The target is a GntR family transcriptional regulator from Actinomycetes, and the chain used here may be only one domain of it: MLFRVDVAAAEPLADQIAAQVRGGIMRGELAAGERLPAARELADVLDVNLHTVLRAYARLRDEDLIELRRGRGAVVRGDADAARLRLAELAREFVREARRQGLGETEMLEIVREARP

The binder is a nanobody, a single antibody domain numbered here straight along its chain, and it starts as: QVQLQESGGGSVQAGGSLRLSCVASGSTSRINVMDWYRQAPGKQRELVAGILSDGITSYGDFVKGRFTISRDNAKNTVYLQMDSLKPEDTAVYYCAAEVRISAYGYPRYWGHGTQVTVSS

Folding the sequences together gives this model.
């Protein structure tokens, strides 16, 4: 899997890296047990600070998508759930669009309730 | 909510050392990264060092082995040991913590900053 960053984009670099890993898991490009690049290696390739990559990896660990192990790098968890991840990403997209339109939390929840069959 | 309080700043001659401390309080169980940043007058805030909750550390390029970040989980405290200080290190140093509050929320909380002044 190839990683890219856009330093000119408004989205923080750590968010961009994390989103690419989530996408790879959702699409089946990253399998359970698969090793991500070592954080220093990825930082060198992308020409970003090591801290940026480590923040992205820390978020993915906290989301239960990867394990971070000193000396072993980052590994996709065996229990990573692509279906649950797809729902989380759809929710993120929904909230972003709703915020762009000026909607508050109450309005967002009502839209979700109305989407029920 | 996380509150951060820095201490340990001051004035020192070039070549000297200082140890900064940052105590985190409040809802600290979901902190995933704690960092030190610095900002000199007229410059943008820049990363000095960061430490993940599992102890993995990283440093800004300018550090070149002169600074060491560490943590004491029992005291919810992160330290920055600064050795071989140069006048260029003169800045306000800020502690920051990234906290996961939801699947989408990783807000950063900032301390008020502590002044470090290195005279030639």
């Amino acid at each position: 899997m190839l990683f890219r960053v856009d330093v000119a984009a408004a989205e923080p670099l750590a968010d961009q890296i994390a989103a690419q890993v989530r996408g790879g898991i959702m699409r089946g490009e990253l399998a359970a047990g698969e090793r991500l690049p070592a954080a220093r290696e990825l930082a060198d390739v992308l020409d970003v600070n090591l801290h940026t990559v480590l923040r992205a990896y820390a978020r993915l660990r906290d989301e239960d998508l990867i394990e971070l192990r000193r000396g072993r790098g980052a590994v996709v968890r065996g229990d990573a759930d692509a279906a649950r991840l797809r729902l989380a990403e759809l929710a993120r997209e929904f909230v972003r669009e709703a915020r762009r339109q000026g909607l508050g939390e109450t309005e967002m929840l009502e839209i979700v309730r109305e989407a029920r069959p | 909510q996380v509150q951060l309080q820095e201490s340990g700043g001051g004035s020192v001659q070039a070549g000297g050392s200082l140890r900064l401390s940052c105590v985190a309080s409040g809802s600290t169980s979901r902190i995933n990264v704690m960092d030190w940043y610095r900002q000199a007058p007229g410059k943008q805030r820049e990363l000095v060092a960061g430490i993940l909750s599992d102890g993995i550390t990283s440093y800004g390029d300018f550090v070149k082995g002169r600074f060491t970040i560490s943590r004491d989980n029992a005291k919810n405290t992160v330290y920055l040991q600064m050795d071989s200080l140069k006048p260029e290190d003169t800045a306000v140093y800020y502690c920051a913590a990234e906290v996961r509050i939801s699947a989408y929320g990783y807000p950063r909380y900032w301390g008020h900053g502590t002044q470090v002044t290195v005279s030639s």

Every structure and every verdict on binding below is a plausible estimate from a structure prediction model; nothing has been measured.

If the binder takes on N32L and T57A, its engagement with the target will likely be enhanced. Binder N32, in CDR1, hydrogen-bonds to target D62; L32 instead lies against target A58, R59 and D62. Position 57, in CDR2, has only slight contact with the target before and after. Elsewhere, binder R30 and R100 each gain a salt bridge with D62, while S53 loses its hydrogen bond to target R61. Leucine's nonpolar side chain probably suits A58, though the two mutations are not separated. This design becomes the incumbent.

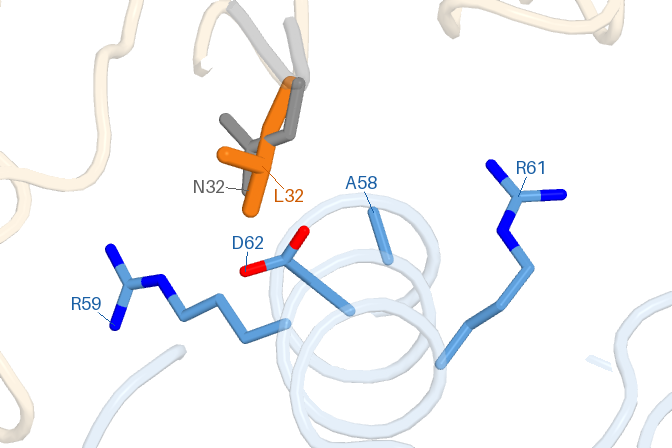
N32L, with the old side chain in gray, the new one in orange and target residues A58, R59, R61 and D62 in blue. Throughout, dashed lines are the polar contacts of just the one model drawn; the discussion ignores those that don't recur across predictions.

The G55A, Y59S variant binds the target far worse, probably. Both mutations are in CDR2. In the incumbent, the backbone of binder G55 hydrogen-bonds to target R70, and A55 has no lasting contact. Y59 lightly touches target N49, whereas S59 grazes H51 and L54. The neighbors rearrange too: binder D35 swaps its hydrogen bond to H51 for a salt bridge with R55, and I56 leaves L54 for R70's neighbor, L68's side of the strand at R69. The lost backbone bond may matter, but the pair is untangled by nothing here. The incumbent stays.

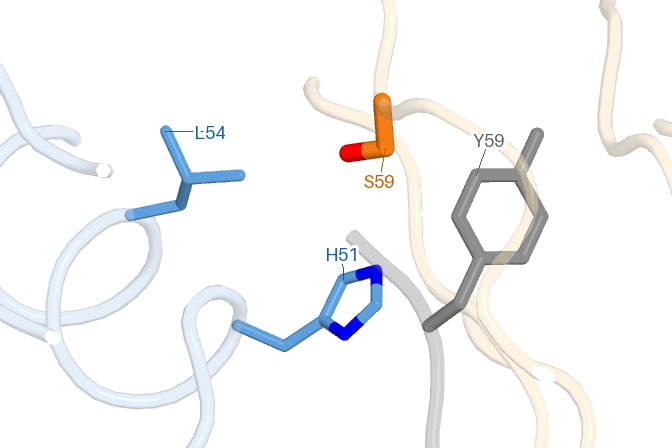
Y59S near target residues H51 and L54, with the old binder laid onto the new pose.

V33I, R100E and A103G together: predicted binding deteriorates sharply versus the incumbent. The model settles on no trustworthy placement, so only the old contacts can be read. Binder V33, in CDR1, lightly touches target H51, R55 and A58. In CDR3, R100 forms a salt bridge with D62, and the backbone of A103 hydrogen-bonds to R92. R100E puts a negative charge where a positive one had faced an acidic residue, which is a likely source of trouble, though three mutations share the blame. The incumbent is unchanged.

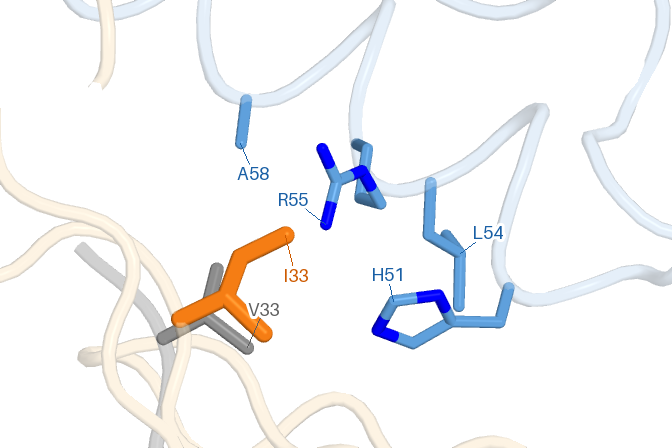
V33I beside target residues H51, L54, R55 and A58.

In this model, R30Y with Y106E appears to leave the binder much worse at binding the target. Again no reliable pose emerges. Binder R30, in CDR1, holds a salt bridge with target D62, which tyrosine cannot form. Binder Y106, in CDR3, rests on target R59 and hydrogen-bonds to E63; glutamate has no aromatic ring and would bring a negative charge toward E63. Either change could plausibly hurt, and the design cannot say which does. The incumbent remains in place.

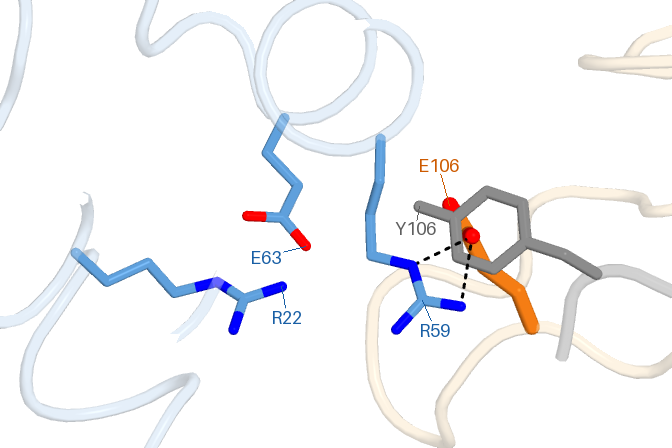
Y106E near target residues R22, R59 and E63.

From what the model says, R100L and R108L likely diminish binding, and by a large margin. Both positions are in CDR3, and both lose a positive charge. R100 has a salt bridge with target D62, while R108 sits close to target R55, a residue of the same charge. Removing R108's charge might have looked like relief, but any such gain does not rescue the pair. The loss of R100's salt bridge is a reasonable suspect. With no dependable pose, the new contacts are unknown, and the incumbent carries on.

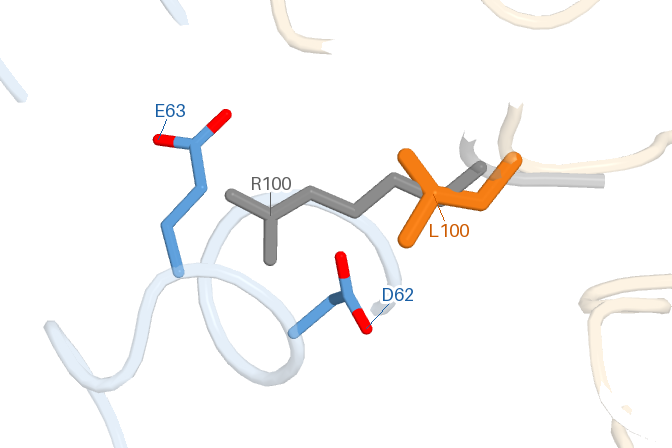
R100L near target residues D62 and E63.

If the binder takes on D54S, S58T and Y106D, its engagement with the target will likely be badly impaired. In CDR2, binder D54 forms a salt bridge with target R61, and S58 lies against L50 and H51 while hydrogen-bonding to H51. In CDR3, Y106 covers R59 and bonds to E63. Serine at 54 gives up the charge that pairs with R61, and aspartate at 106 gives up the ring, so several contacts are at risk at once. The model offers no pose it trusts, and the incumbent holds.

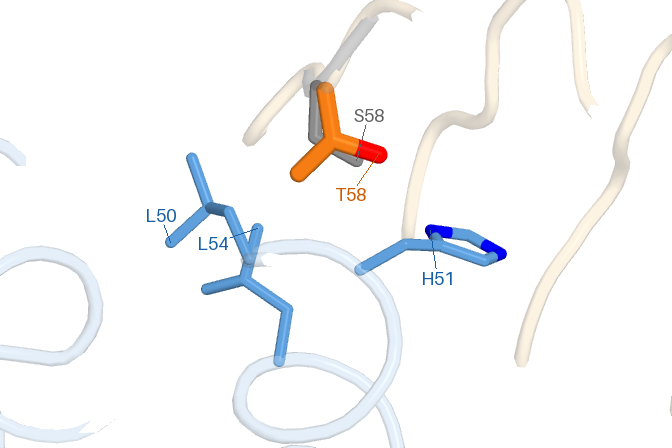
S58T near target residues L50, H51 and L54, with the variant laid onto the incumbent's pose.

The D35N, D54I variant binds the target far worse, probably. Binder D35, in CDR1, hydrogen-bonds to target H51, and D54, in CDR2, pairs its charge with R61. Asparagine stays polar but is neutral; isoleucine is nonpolar and cannot form a salt bridge at all. Losing the partner of R61 is therefore a likely cost, though D35N may add its own. No firm pose is available to check, and the incumbent is kept.

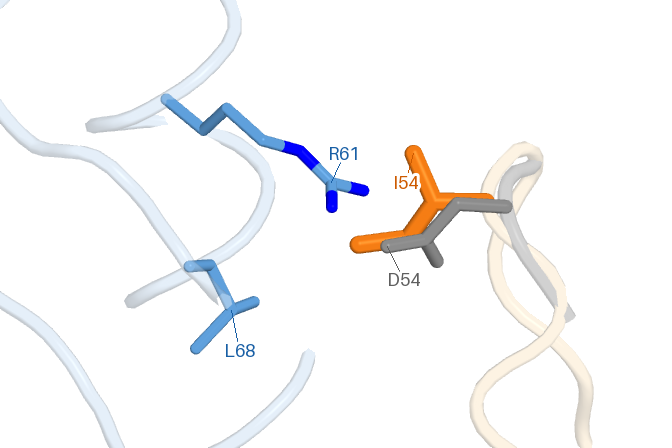
D54I near target residues R61 and L68, with the variant laid onto the incumbent's pose.

V33I, S102G and Y104L together: predicted binding improves over the incumbent. In CDR1, I33 now lies firmly against target R55, where V33 made only slight contact. In CDR3, Y104 rests on target R92, while L104 moves to V95, a nonpolar partner that plausibly suits leucine. Position 102 has no lasting contact either way. Binder Y106 gains a hydrogen bond to the backbone of R59, and S58 loses its bond to H51. V33I also appears in an earlier, failed set, so that failure need not be its doing. This design is the new incumbent.

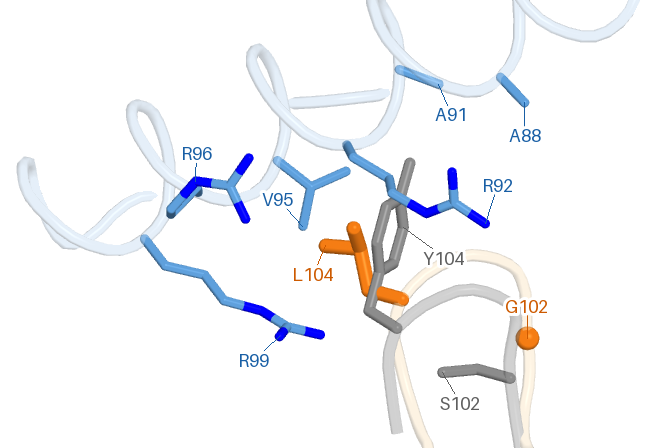
Y104L and S102G near target residues A88, A91, R92, V95, R96 and R99.

In this model, D54Y, I56W and R108E appear to leave the binder far worse at binding the target. In CDR2, Y54 still reaches target R61 by a hydrogen bond and by contact, but the salt bridge is gone. W56 keeps L54 and L68 and trades R70 for R72. In CDR3, E108 finds a salt bridge with target R99 but sits near E105, which shares its negative charge. The whole pose shifts, and binder E98 loses its salt bridge with R59. The new contacts evidently don't compensate, and the neutral residue at 54 may be part of the reason. The incumbent stays.

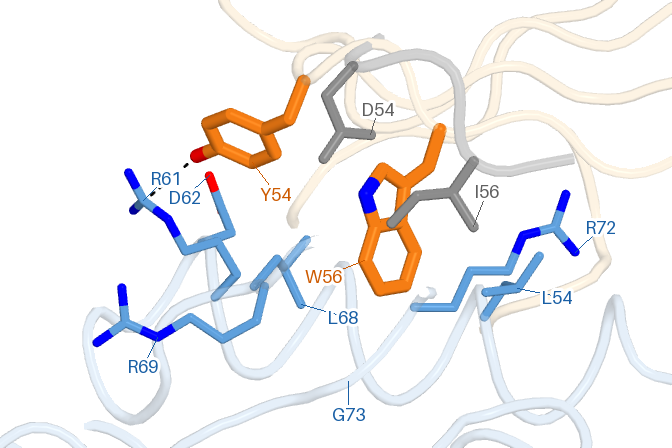
I56W and D54Y among target residues L54, R61, D62, L68, R69, R72 and G73.

From what the model says, D54S and Y106F likely diminish binding, again by a lot. S54 has no steady contact in place of D54's salt bridge with target R61. F106 still lies on target R59, but without tyrosine's hydroxyl it loses the hydrogen bonds to E63 and to the backbone of R59. Binder L32 also slips away from A58. Both mutations remove polar contacts, so the loss is unsurprising but can't be divided between them. The incumbent is retained.

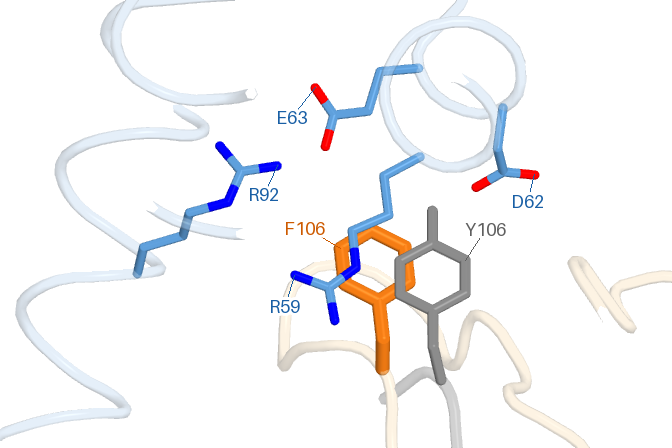
Y106F near target residues R59, D62, E63 and R92.

If the binder takes on G105S and P107A, its engagement with the target will likely be enhanced. Neither CDR3 position touches the target, before or after. What changes is nearby: binder R100 now also lies against target E63, and L104 leaves V95 for R22 and E63. The mutations may act through the shape of the loop, but the contacts don't establish that. This design replaces the incumbent.

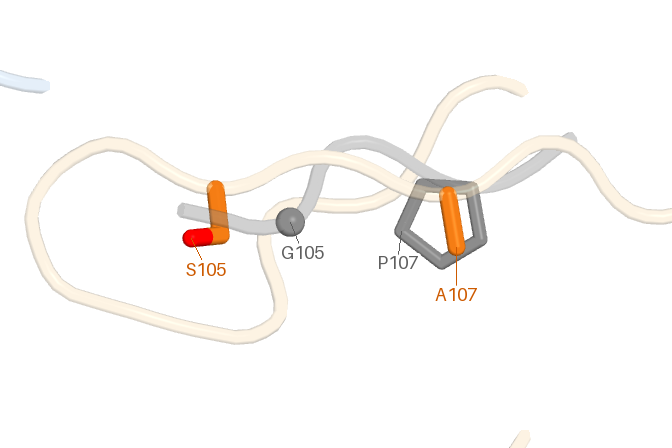
G105S and P107A in CDR3, where no target residue is close enough to be drawn.

The L32F, G50P variant binds the target far worse, probably. F32 keeps leucine's contacts with target A58, R59 and D62. In CDR2, G50 merely brushes target H51, and P50 presses against it. Meanwhile binder D35 gives up H51 for a salt bridge with R55, and S58 loses its contact with H51. Proline is rigid, so G50P may disturb the loop, but no design tests it alone. The incumbent stands.

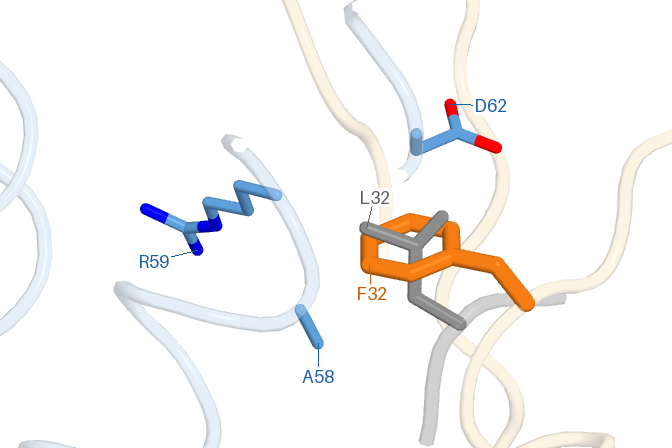
L32F near target residues A58, R59 and D62.

L32Y with L104S: predicted binding deteriorates versus the incumbent. Y32 keeps A58 and R59 and adds a hydrogen bond to R59, but no longer lies on D62. L104 had covered target R22, E63, A88, E89 and R92, with a backbone hydrogen bond to R92; S104 keeps only R22 and a hydrogen bond to R92. Serine is small and polar, so the lost nonpolar coverage probably costs more than new bonds from binder D35 and Y37 to R55 return. The incumbent is unchanged.

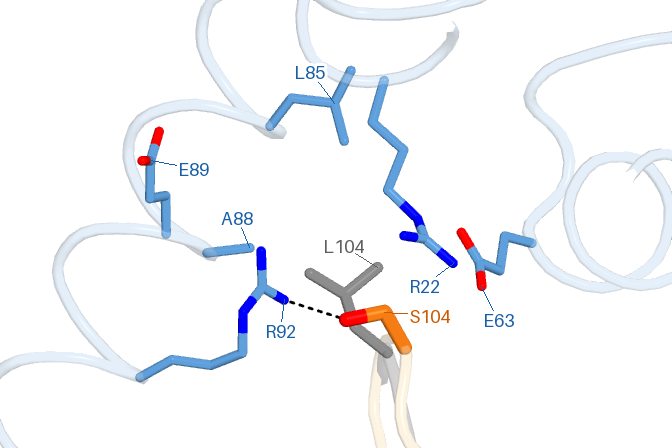
L104S among target residues R22, E63, L85, A88, E89 and R92.

In this model, A57I with R108Q appears to leave the binder no better or worse at binding the target. I57, like A57, makes only faint contact, with target L54. Q108 removes the like charge near target R55 and just touches that residue. Binder E98 gains contact with R55, while I56 loses R70. These small exchanges fit a flat result, and the incumbent is kept.

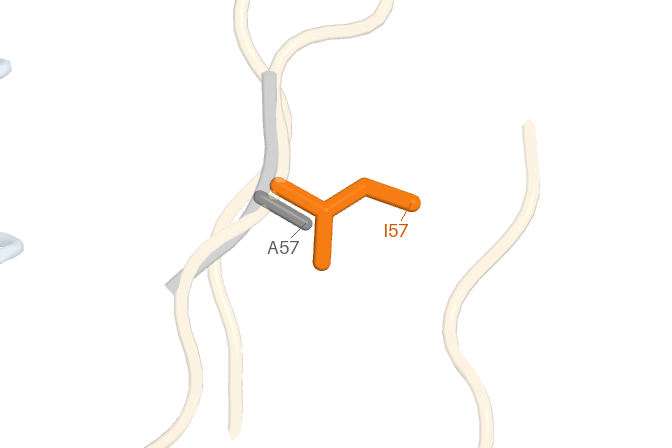
A57I in CDR2, where no target residue is close enough to be drawn.

From what the model says, L32N, D54Y and Y106W likely diminish binding severely. N32 retains only A58 of leucine's three partners. Y54 lies on target R61 and L68 without a salt bridge. W106 covers R59 and E63 but loses both of tyrosine's hydrogen bonds. Binder R100 also loses its salt bridge with D62, and L104 its backbone bond to R92. A larger ring evidently doesn't make up for so many losses, which can't be apportioned. The incumbent remains.

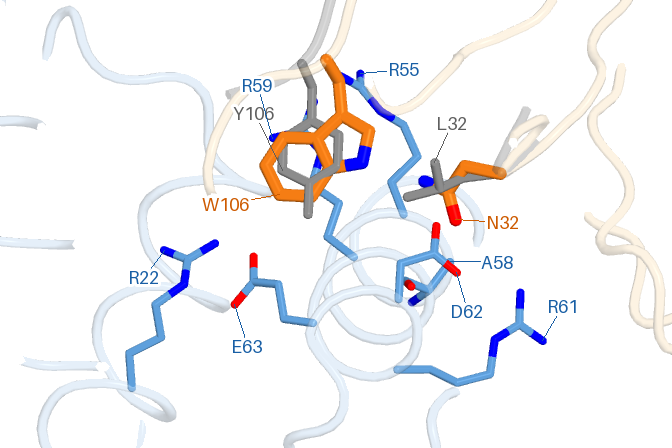
L32N and Y106W among target residues R22, R55, A58, R59, R61, D62 and E63.

If the binder takes on A103S and L104S, its engagement with the target will likely be impaired. S103 makes slight contact with target E63, much as A103 did with E63 and A88. S104 keeps the backbone hydrogen bond to R92 and adds another, yet loses all of leucine's packing. That again suggests nonpolar bulk matters at 104, with A103S a minor uncertainty. The incumbent holds.

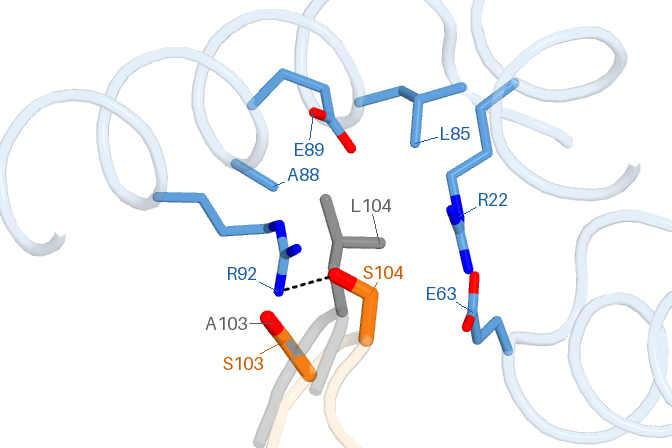
L104S and A103S among target residues R22, E63, L85, A88, E89 and R92.

The I33Q, A103K variant binds the target worse, probably. Q33 stays against target R55 and gains a hydrogen bond to H51; K103 rests on A88. But binder L32 loses A58, and L104 loses its backbone bond to R92. The local contacts look adequate, so the cost may lie in those neighbors, and the contacts don't settle which mutation is responsible. The incumbent is not replaced.

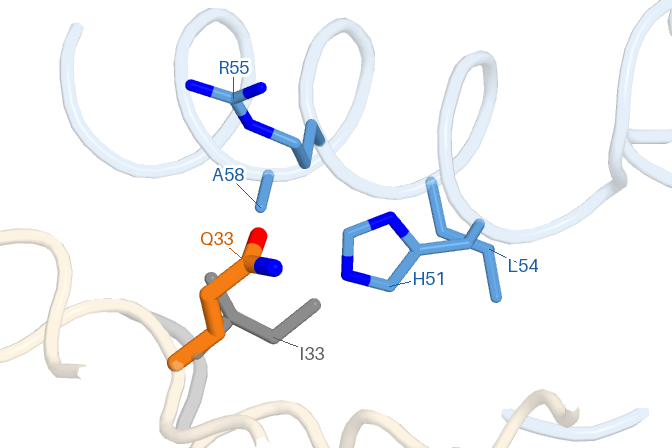
I33Q near target residues H51, L54, R55 and A58.

The best design overall is therefore the one that took on G105S and P107A. It also carries N32L, V33I, T57A, S102G and Y104L, and is predicted to bind far better than the start: QVQLQESGGGSVQAGGSLRLSCVASGSTSRILIMDWYRQAPGKQRELVAGILSDGIASYGDFVKGRFTISRDNAKNTVYLQMDSLKPEDTAVYYCAAEVRIGALSYARYWGHGTQVTVSS

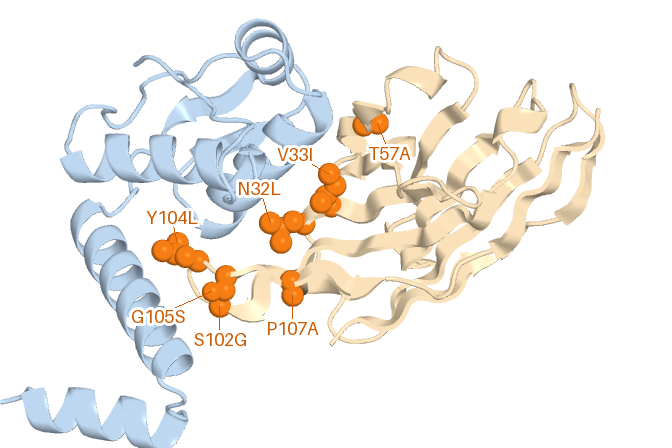
The whole complex, with the target in pale blue, the binder in pale orange and the side chains that differ from the start as orange spheres.

What the predictions favor is a binder that matches this target's charges and covers the nonpolar patches between them. At 54, an acidic residue answers target R61; serine, isoleucine and tyrosine all appear in designs that fall far behind, though never alone. At 100, a positive charge suits D62 and E63, and both glutamate and leucine sit in failed sets. At 106, tyrosine offers a ring for R59 and hydrogen bonds to E63 and the backbone of R59. Phenylalanine, tryptophan and the acids each give up part of that, always alongside other mutations.

Position 104 favors a nonpolar side chain: leucine arrives in an improved design, and serine appears in two weaker ones. Leucine at 32 and isoleucine at 33 also arrive with gains, and their replacements come with no improvement, but neither is tested alone. Keeping G50, G55 and Y59 looks prudent on thinner evidence, as does keeping D35 near H51. Position 108 is less clear, since removing its like charge near R55 brings no visible gain. Finally, positions that never touch the target, such as 105 and 107, can still accompany an improvement, so a contact list alone is not a complete guide.